# Antibody variants against D-ribose pyranase

The target is D-ribose pyranase from *Pediococcus pentosaceus*.

Target sequence: MKKTKMINSDMSRVIAQMGHFDKLSIGDAGMPVPMGIEKIDLAVDNGIPSFMQVLTNVLEELEVQRIYLAEEIKTENPKMLENIKALMPETPITFMPHSDMKQDLNNCHAFVRTGEMTPYSNIILESGVVF

Starting Fv, with VH and VL each numbered sequentially: VH: EVQLVQSGAEVKKPGESLKISCKGSGYSFRSKGMWWVRQMPGKGLEWMGMINIYDSDARYSPSFQGQVTISADKSITTAYLQWSSLKASDTAMYYCAREEMDKGKLKSYWGQGTLVTVSS VL: DIVMTQTPLSSPVTLGQPASISCRSSQSLVSINGNNRLSWLQQRPGQPPRLLIYKASIRASGVPDRFSGSGAGTDFTLKISRVEAEDVGVYYCMQTFQEHRTFGGGTKVEIK

Predicted starting complex, target first:
């Protein structure tokens, strides 16, 4: 069946295994990733793929009830925050210090590494119920 | 066979506290969430809130924020709904629910309901 | 809050005949991925609710194929192709677009 746009097999597997409240992270090329979680490394070159490209692709498959962003994105990358809000206008956002976000990666099923080079371009997606 | 088993019916007076429970039994759920639904006598359904039973992260409908407490004990796969001071308007049937994938299709699981009656 | 409006309030139906229930939302329920975030629940007399349809048109596990859902955006329909005695009960639509859910007022299906 060819109705899904997601062709990456590792991302598809991880999303299929996620239930309610499970978390998936997507981030920039420089984000440190704890040893205990699966890293899905999509980075090819600077900016390739972009954070927004990967996020848009994941949202085709994952039902999201809440997202988590670093507080620092507000001042250090307001354009990315604007783009995220435009893509997900009805999704609640919880902001936290970037240091706390790095620690919370340990609670995610995986981290998807993009080629994104702009600062604080990291998101944690919390899976919602389907019904 | 997966079941949600709720605590028994309660008869209370206004001002009393109450904690009712919903326990999963049978298979382990992969999904971590459990939610509560109220049905007042002769009325429809109202979604109250939900909780991640493994880390106790609770979320509430705006109508119920501050009116009830949702909590969990992951060691016994149990969610709780509690009032610090019951009102007559809390008289209702209370259901717990959760979801799970079953052979590629979604299935809902519901408790049998707990009838709470609050009267002087 | 997203307001869900169901019609009719009551649907008396001759056994074996079709039933159709309408649900309208105060805003679009289409998510980013194009899914319509709308569910249908059935509550038989004296029983807890159960999920019938999710994402507007997908039947839940174990639900007979006489139940079908359709619609998009703000307008949705649940159909029962041939009503059986066991289909008596109240049917609710529920938006799943927001983190907190809201229900329609319910439609009672009964045999006349």
């Amino acid at each position: 069946m060819k109705k899904t746009k997601m062709i990456n097999s590792d991302m598809s597997r991880v999303i299929a295994q996620m239930g309610h409240f499970d978390k998936l992270s997507i981030g920039d090329a420089g984000m440190p990733v704890p040893m205990g979680i699966e890293k899905i490394d999509l980075a090819v070159d600077n900016g390739i793929p972009s954070f927004m490209q990967v996020l848009t692709n994941v949202l085709e498959e994952l039902e999201v009830q809440r997202i988590y962003l670093a507080e620092e994105i507000k001042t250090e990358n307001p354009k990315m925050l604007e783009n995220i809000k435009a893509l997900m206008p009805e999704t609640p956002i919880t902001f936290m210090p970037h240091s706390d976000m790095k620690q919370d990666l340990n609670n995610c099923h995986a981290f998807v590494r993009t080629g994104e080079m702009t600062p604080y371009s990291n998101i944690i997606l919390e899976s919602g119920v389907v019904f | 066979e997966v079941q949600l088993v709720q605590s028994g019916a309660e008869v209370k007076k206004p001002g009393e506290s109450l904690k009712i429970s919903c326990k999963g039994s049978g298979y382990s759920f992969r999904s971590k969430g459990m939610w509560w639904v109220r049905q007042m006598p002769g009325k429809g359904l109202e979604w109250m809130g939900m909780i991640n039973i493994y880390d106790s992260d609770a979320r509430y409908s705006p109508s119920f924020q501050g009116q009830v407490t949702i909590s969990a004990d992951k060691s016994i796969t149990t969610a709780y709904l509690q009032w610090s001071s019951l009102k007559a308007s809390d008289t209702a049937m209370y259901y717990c629910a959760r979801e799970e994938m079953d052979k590629g299709k979604l299935k809902s699981y519901w408790g049998q309901g707990t009838l709470v009656t609050v009267s002087s | 809050d997203i307001v869900m409006t169901q019609t009719p309030l009551s649907s008396p139906v001759t056994l074996g005949q079709p039933a159709s229930i309408s649900c309208r939302s105060s805003q679009s329920l289409v998510s980013i991925n194009g899914n319509n975030r709308l569910s249908w629940l059935q509550q038989r007399p004296g029983q807890p609710p159960r999920l019938l349809i999710y994402k507007a048109s997908i039947r839940a596990s174990g639900v007979p194929d006489r139940f079908s859902g359709s619609g998009a955006g703000t307008d949705f329909t649940l159909k029962i192709s041939r009503v059986e005695a066991e289909d008596v009960g109240v049917y609710y639509c529920m938006q799943t677009f927001q983190e907190h859910r809201t229900f329609g007022g319910g439609t009672k299906v009964e045999i006349k």

All structures and mutation effects here are computational predictions, not measurements.

## Round 1: VH Ser108Ala

VH Ser108Ala is predicted to be neutral, so the starting design remains the parent. Serine and alanine at this CDR-H3 position both rest against Phe131, the target's C-terminal residue, which suggests that the hydroxyl adds little.

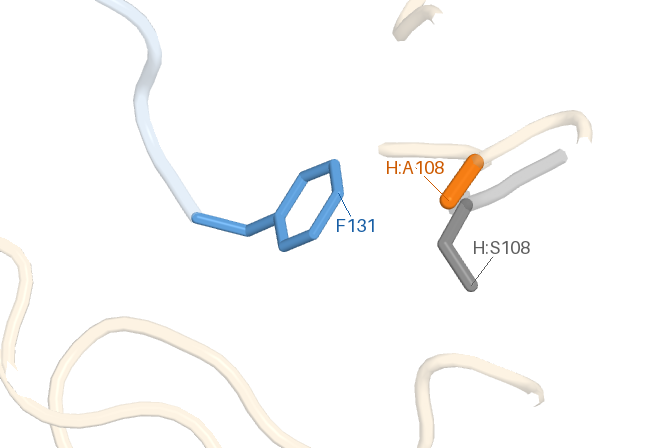
VH Ser108Ala beside target Phe131, with the old side chain gray, the new one orange and the target blue. These views use one predicted model apiece and draw its polar contacts as dashes; some don't hold up in repeat predictions, and the text doesn't count them.

## Round 2: VH Arg59Gln

In CDR-H2, VH Arg59Gln is predicted to be strongly deleterious. The arginine forms a salt bridge with target Glu126 and a hydrogen bond with Tyr68, despite lying near the target's positive Arg66. Glutamine is shorter and uncharged, and the variant cannot be placed reliably on the target.

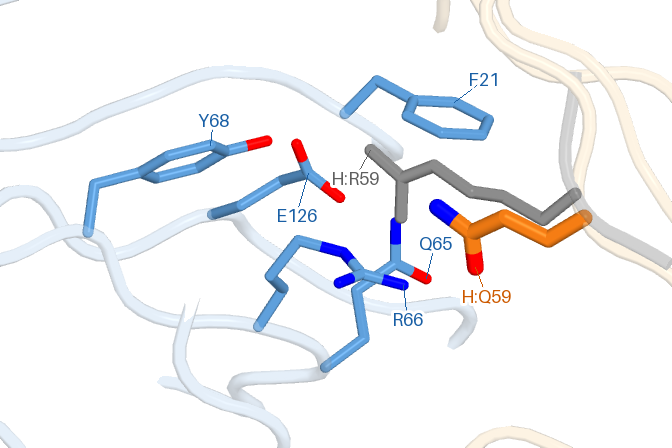
VH Arg59Gln with target Arg66, Tyr68 and Glu126.

## Round 3: VL Arg37Trp

VL Arg37Trp is predicted to be very harmful. This CDR-L1 arginine lies against target Glu63, pairs with its charge and hydrogen-bonds to the backbone of target Val129. With tryptophan, no dependable binding pose emerges, plausibly because a bulky, neutral ring cannot reproduce that polar network.

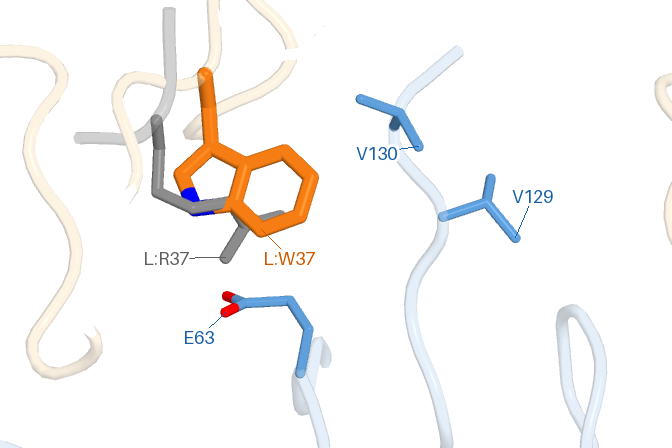
VL Arg37Trp with target Glu63, Val129 and Val130.

## Round 4: VH Leu106Val

VH Leu106Val is predicted to be slightly beneficial and joins the parent. Leucine in this CDR-H3 position touches target Val130 and Phe131, while the smaller valine keeps only Val130. Some packing disappears elsewhere too, so the contacts do not explain the small gain.

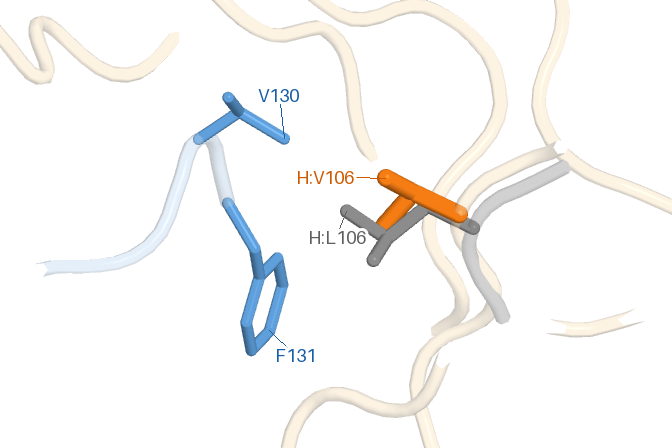
VH Leu106Val beside target Val130 and Phe131.

## Round 5: VH Ile53Thr

The CDR-H2 mutation VH Ile53Thr is predicted to be harmless but is not kept. Neither residue makes lasting contact with the target, which may be why a more polar side chain matters so little.

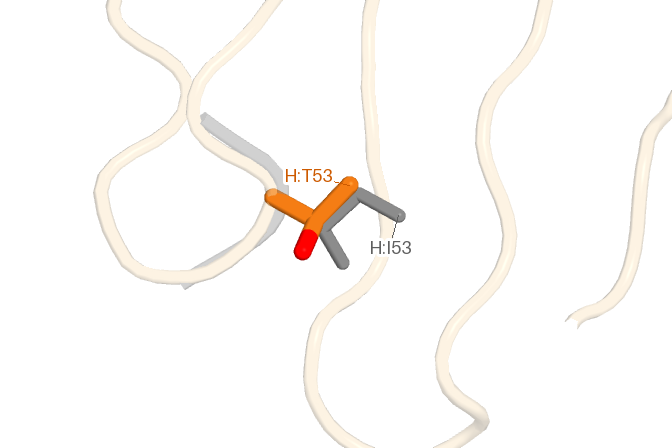
VH Ile53Thr, with no target residue near enough to show.

## Round 6: VH Ser108Gly

VH Ser108Gly is predicted to be neutral, leaving the parent unchanged. Without a side chain, the position only grazes target Phe131. Meanwhile VH Trp35 gains packing against target His20 and Val129, perhaps offsetting the loss.

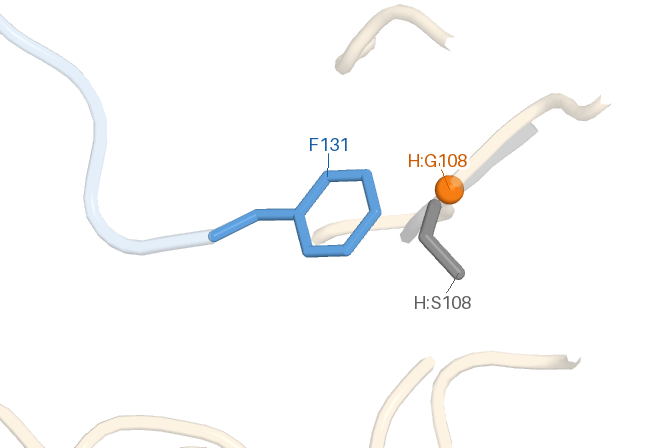
VH Ser108Gly beside target Phe131.

## Round 7: VH Glu99Leu

In CDR-H3, VH Glu99Leu is predicted to be neutral and is set aside. Glutamate packs against target Val129 and Phe131 and hydrogen-bonds to the backbone of Val130 and Phe131. Leucine keeps the packing without those bonds, suggesting that fit matters more here than polarity.

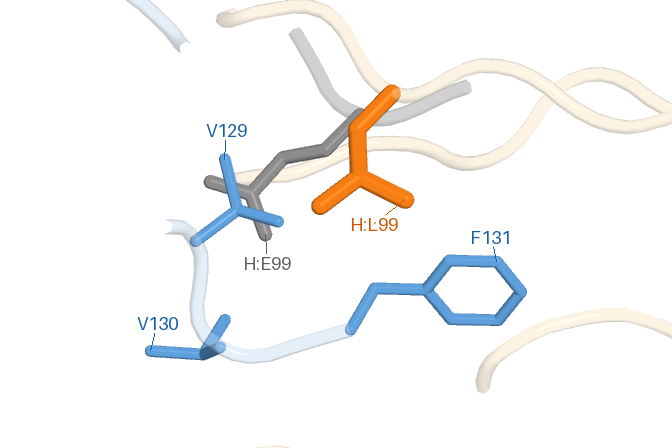
VH Glu99Leu with target Val129, Val130 and Phe131.

## Round 8: VH Ala97Glu

VH Ala97Glu is predicted to be deleterious. The alanine, at the base of CDR-H3, just brushes target Phe131, whereas glutamate finds no stable partner on the target. VH Trp35 also loses its contact with Phe131, and VH Glu99 loses its hold on target Val129 and Val130. The added size and charge probably disturb the pocket around the target's tail.

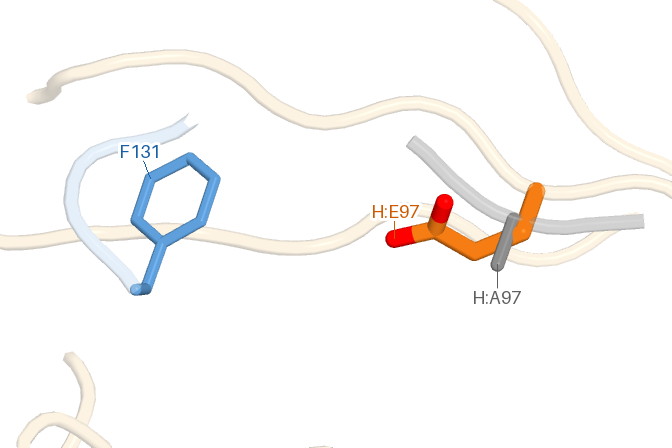
VH Ala97Glu near target Phe131.

## Round 9: VH Gly33Trp

The CDR-H1 mutation VH Gly33Trp is predicted to be severely harmful. Glycine sits just within reach of target His20 and Phe21, and with tryptophan the placement of the antibody becomes uncertain. There is likely no room for so large a ring.

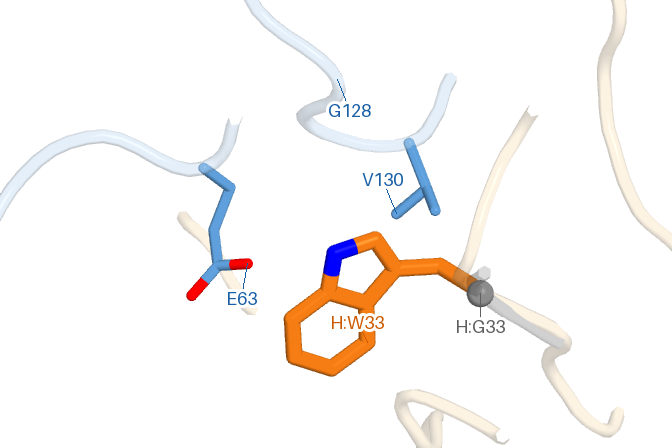
VH Gly33Trp, with the old binder laid onto the new pose, and target Glu63, Gly128 and Val130.

## Round 10: VH Arg59Ile

VH Arg59Ile is predicted to be highly deleterious. A branched hydrocarbon cannot replace arginine's salt bridge to target Glu126, and, as with glutamine, the modelled complex is too uncertain for its contacts to be read.

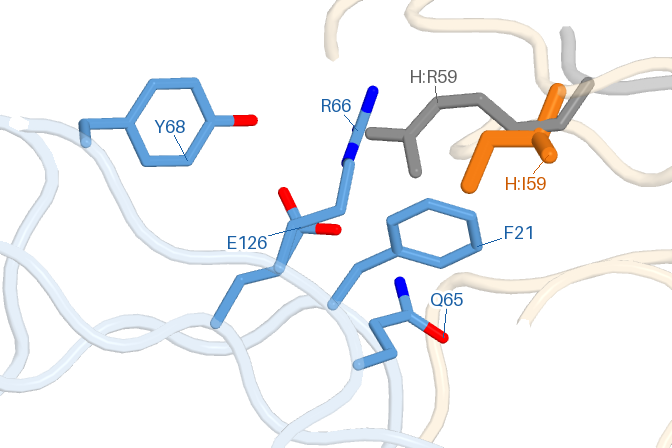
VH Arg59Ile with target Arg66, Tyr68 and Glu126.

## Round 11: VH Arg59Trp

At the same position, VH Arg59Trp is predicted to be very harmful. Tryptophan lies against target Arg66, but the salt bridge to Glu126 is gone, as is the one between VL Glu99 and target Arg66. Polar, aliphatic and aromatic replacements all fare badly, which points to a need for arginine's charge and reach.

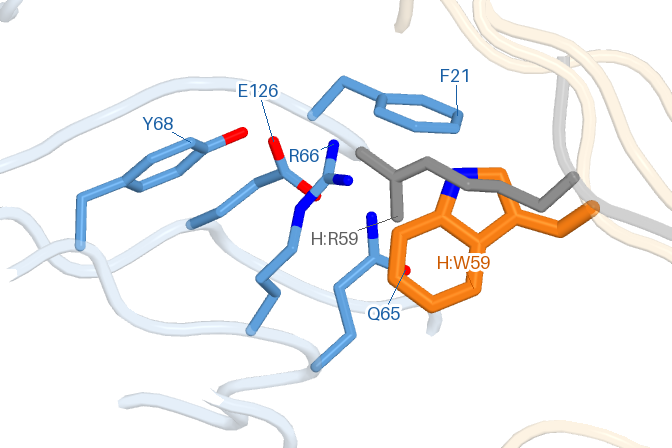
VH Arg59Trp with target Phe21, Arg66 and Glu126.

## Round 12: VH Trp35Phe

VH Trp35Phe is predicted to be harmless, and the parent stays as it is. In the parent, this CDR-H1 tryptophan touches target Phe131, while phenylalanine also reaches His20 and Val129. However, VL Leu41 and VL Leu51 lose contact with Phe131, so the smaller ring seems to redistribute packing without improving it.

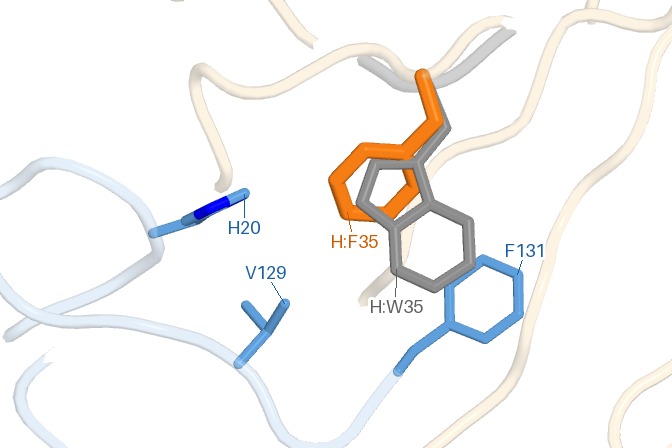
VH Trp35Phe with target His20, Val129 and Phe131.

## Round 13: VH Met101Lys

VH Met101Lys is predicted to be beneficial and is carried forward. The CDR-H3 methionine has no consistent target contact, but lysine hydrogen-bonds to the backbone of Ile15 in a target helix. An amine on a long, flexible side chain is well suited to reaching a backbone carbonyl, which may account for the gain.

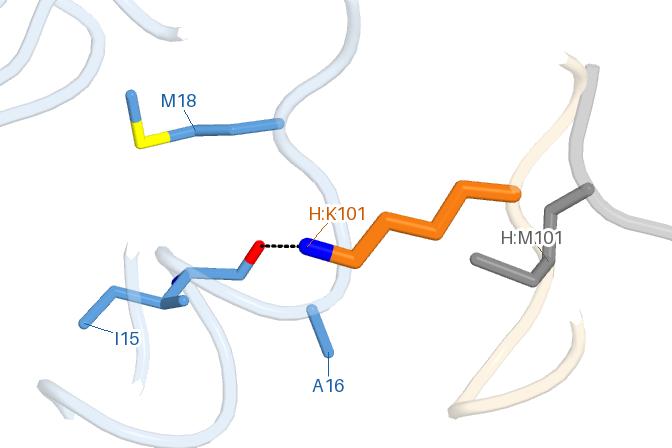
VH Met101Lys with target Ile15, Ala16 and Met18.

## Round 14: VH Ser108Gly

On the updated parent, VH Ser108Gly is again predicted to be neutral and is not retained. Serine's packing against target Phe131 dwindles to a light touch, while contacts appear elsewhere, including a hydrogen bond from VH Arg30 to the backbone of target Gln17. The serine side chain looks dispensable.

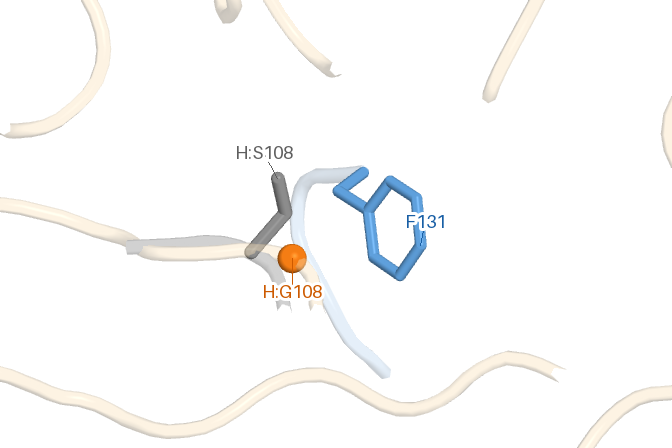
VH Ser108Gly near target Phe131.

## Round 15: VL Arg101Pro

In CDR-L3, VL Arg101Pro is predicted to be helpful, and the variant becomes the parent. Arginine hydrogen-bonds to the backbone of target Val129 and Phe131, whereas proline makes no persistent target contact.

The benefit may therefore be indirect. VH Glu99 gains packing against target Val130, VH Val106 reaches target Phe131, and VH Ser31 bonds to the backbone of target His20. A compact, rigid proline could let the target settle differently between the chains, although other contacts with Phe131 are lost.

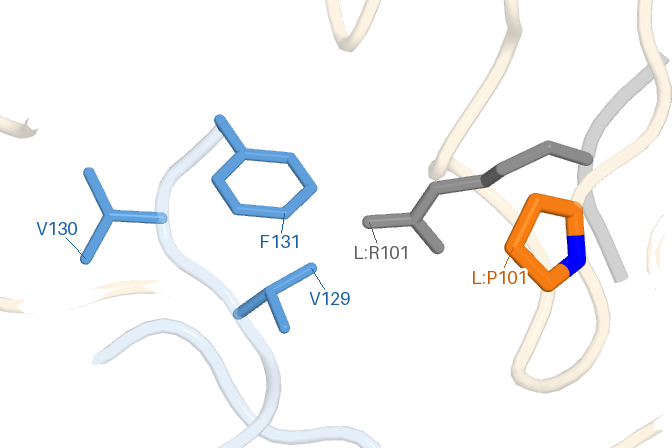
VL Arg101Pro with target Val129, Val130 and Phe131.

## Round 16: VH Glu99Phe

VH Glu99Phe is predicted to be harmful. Glutamate now runs along target Val129, Val130 and Phe131 and bonds to the tail's backbone, but phenylalanine retains only the packing against Phe131. VH Lys101 also loses its backbone bonds to target Ile15 and Met18. Since leucine is tolerated on an earlier parent, the ring's bulk is a likelier cause than the missing charge.

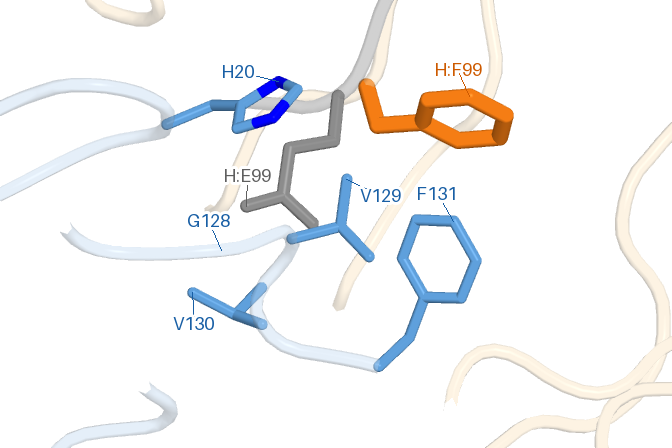
VH Glu99Phe with target His20, Val129, Val130 and Phe131.

## Round 17: VH Lys101Met

The reversal VH Lys101Met is predicted to be neutral, so the parent keeps lysine. Methionine gives up the backbone bonds to target Ile15 and Met18, but VH Phe29 now touches target Gln17, and VH Arg30 engages target Met18 and Gly19. These contacts may compensate, and lysine's advantage in round 13 appears to depend on its surroundings.

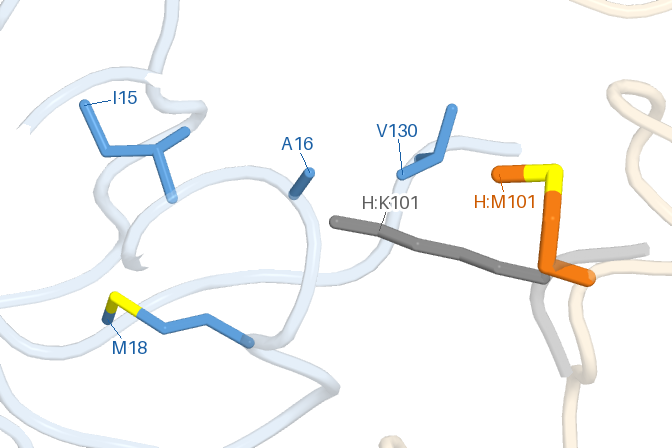
VH Lys101Met with target Ile15, Ala16, Met18 and Val130.

## VH Leu106Val + VH Met101Lys + VL Arg101Pro

The best design overall combines these three mutations, which together are predicted to be strongly beneficial relative to the start.

Final sequence: VH: EVQLVQSGAEVKKPGESLKISCKGSGYSFRSKGMWWVRQMPGKGLEWMGMINIYDSDARYSPSFQGQVTISADKSITTAYLQWSSLKASDTAMYYCAREEKDKGKVKSYWGQGTLVTVSS VL: DIVMTQTPLSSPVTLGQPASISCRSSQSLVSINGNNRLSWLQQRPGQPPRLLIYKASIRASGVPDRFSGSGAGTDFTLKISRVEAEDVGVYYCMQTFQEHPTFGGGTKVEIK

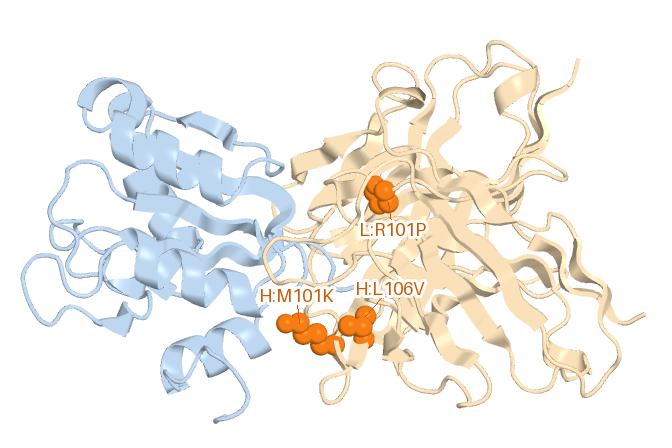
The final complex, with the target pale blue, the binder pale orange and the side chains that differ from the start as orange spheres.

## What this target wants from a binder

The predictions favor a snug, largely hydrophobic pocket for the target's tail of Val129, Val130 and Phe131. VH Trp35, Glu99 and Val106 line it together with VL Leu51, Tyr54, Met94 and Thr96. Either tryptophan or phenylalanine serves at VH 35, and either glutamate or leucine at VH 99. Valine has a slight edge over leucine at VH 106, and proline is preferred to arginine at VL 101.

Around that pocket, the clearest predicted preferences are for arginines facing the target's acidic residues: VH Arg59 with Glu126, and VL Arg37 with Glu63. Lysine at VH 101 adds backbone hydrogen bonds, though its benefit varies with the parent. VH 53 tolerates threonine, and VH 108 accepts alanine or glycine.

The predictions argue against replacing either of those salt-bridging arginines, putting a large ring at VH 33 or VH 99, or introducing glutamate at VH 97.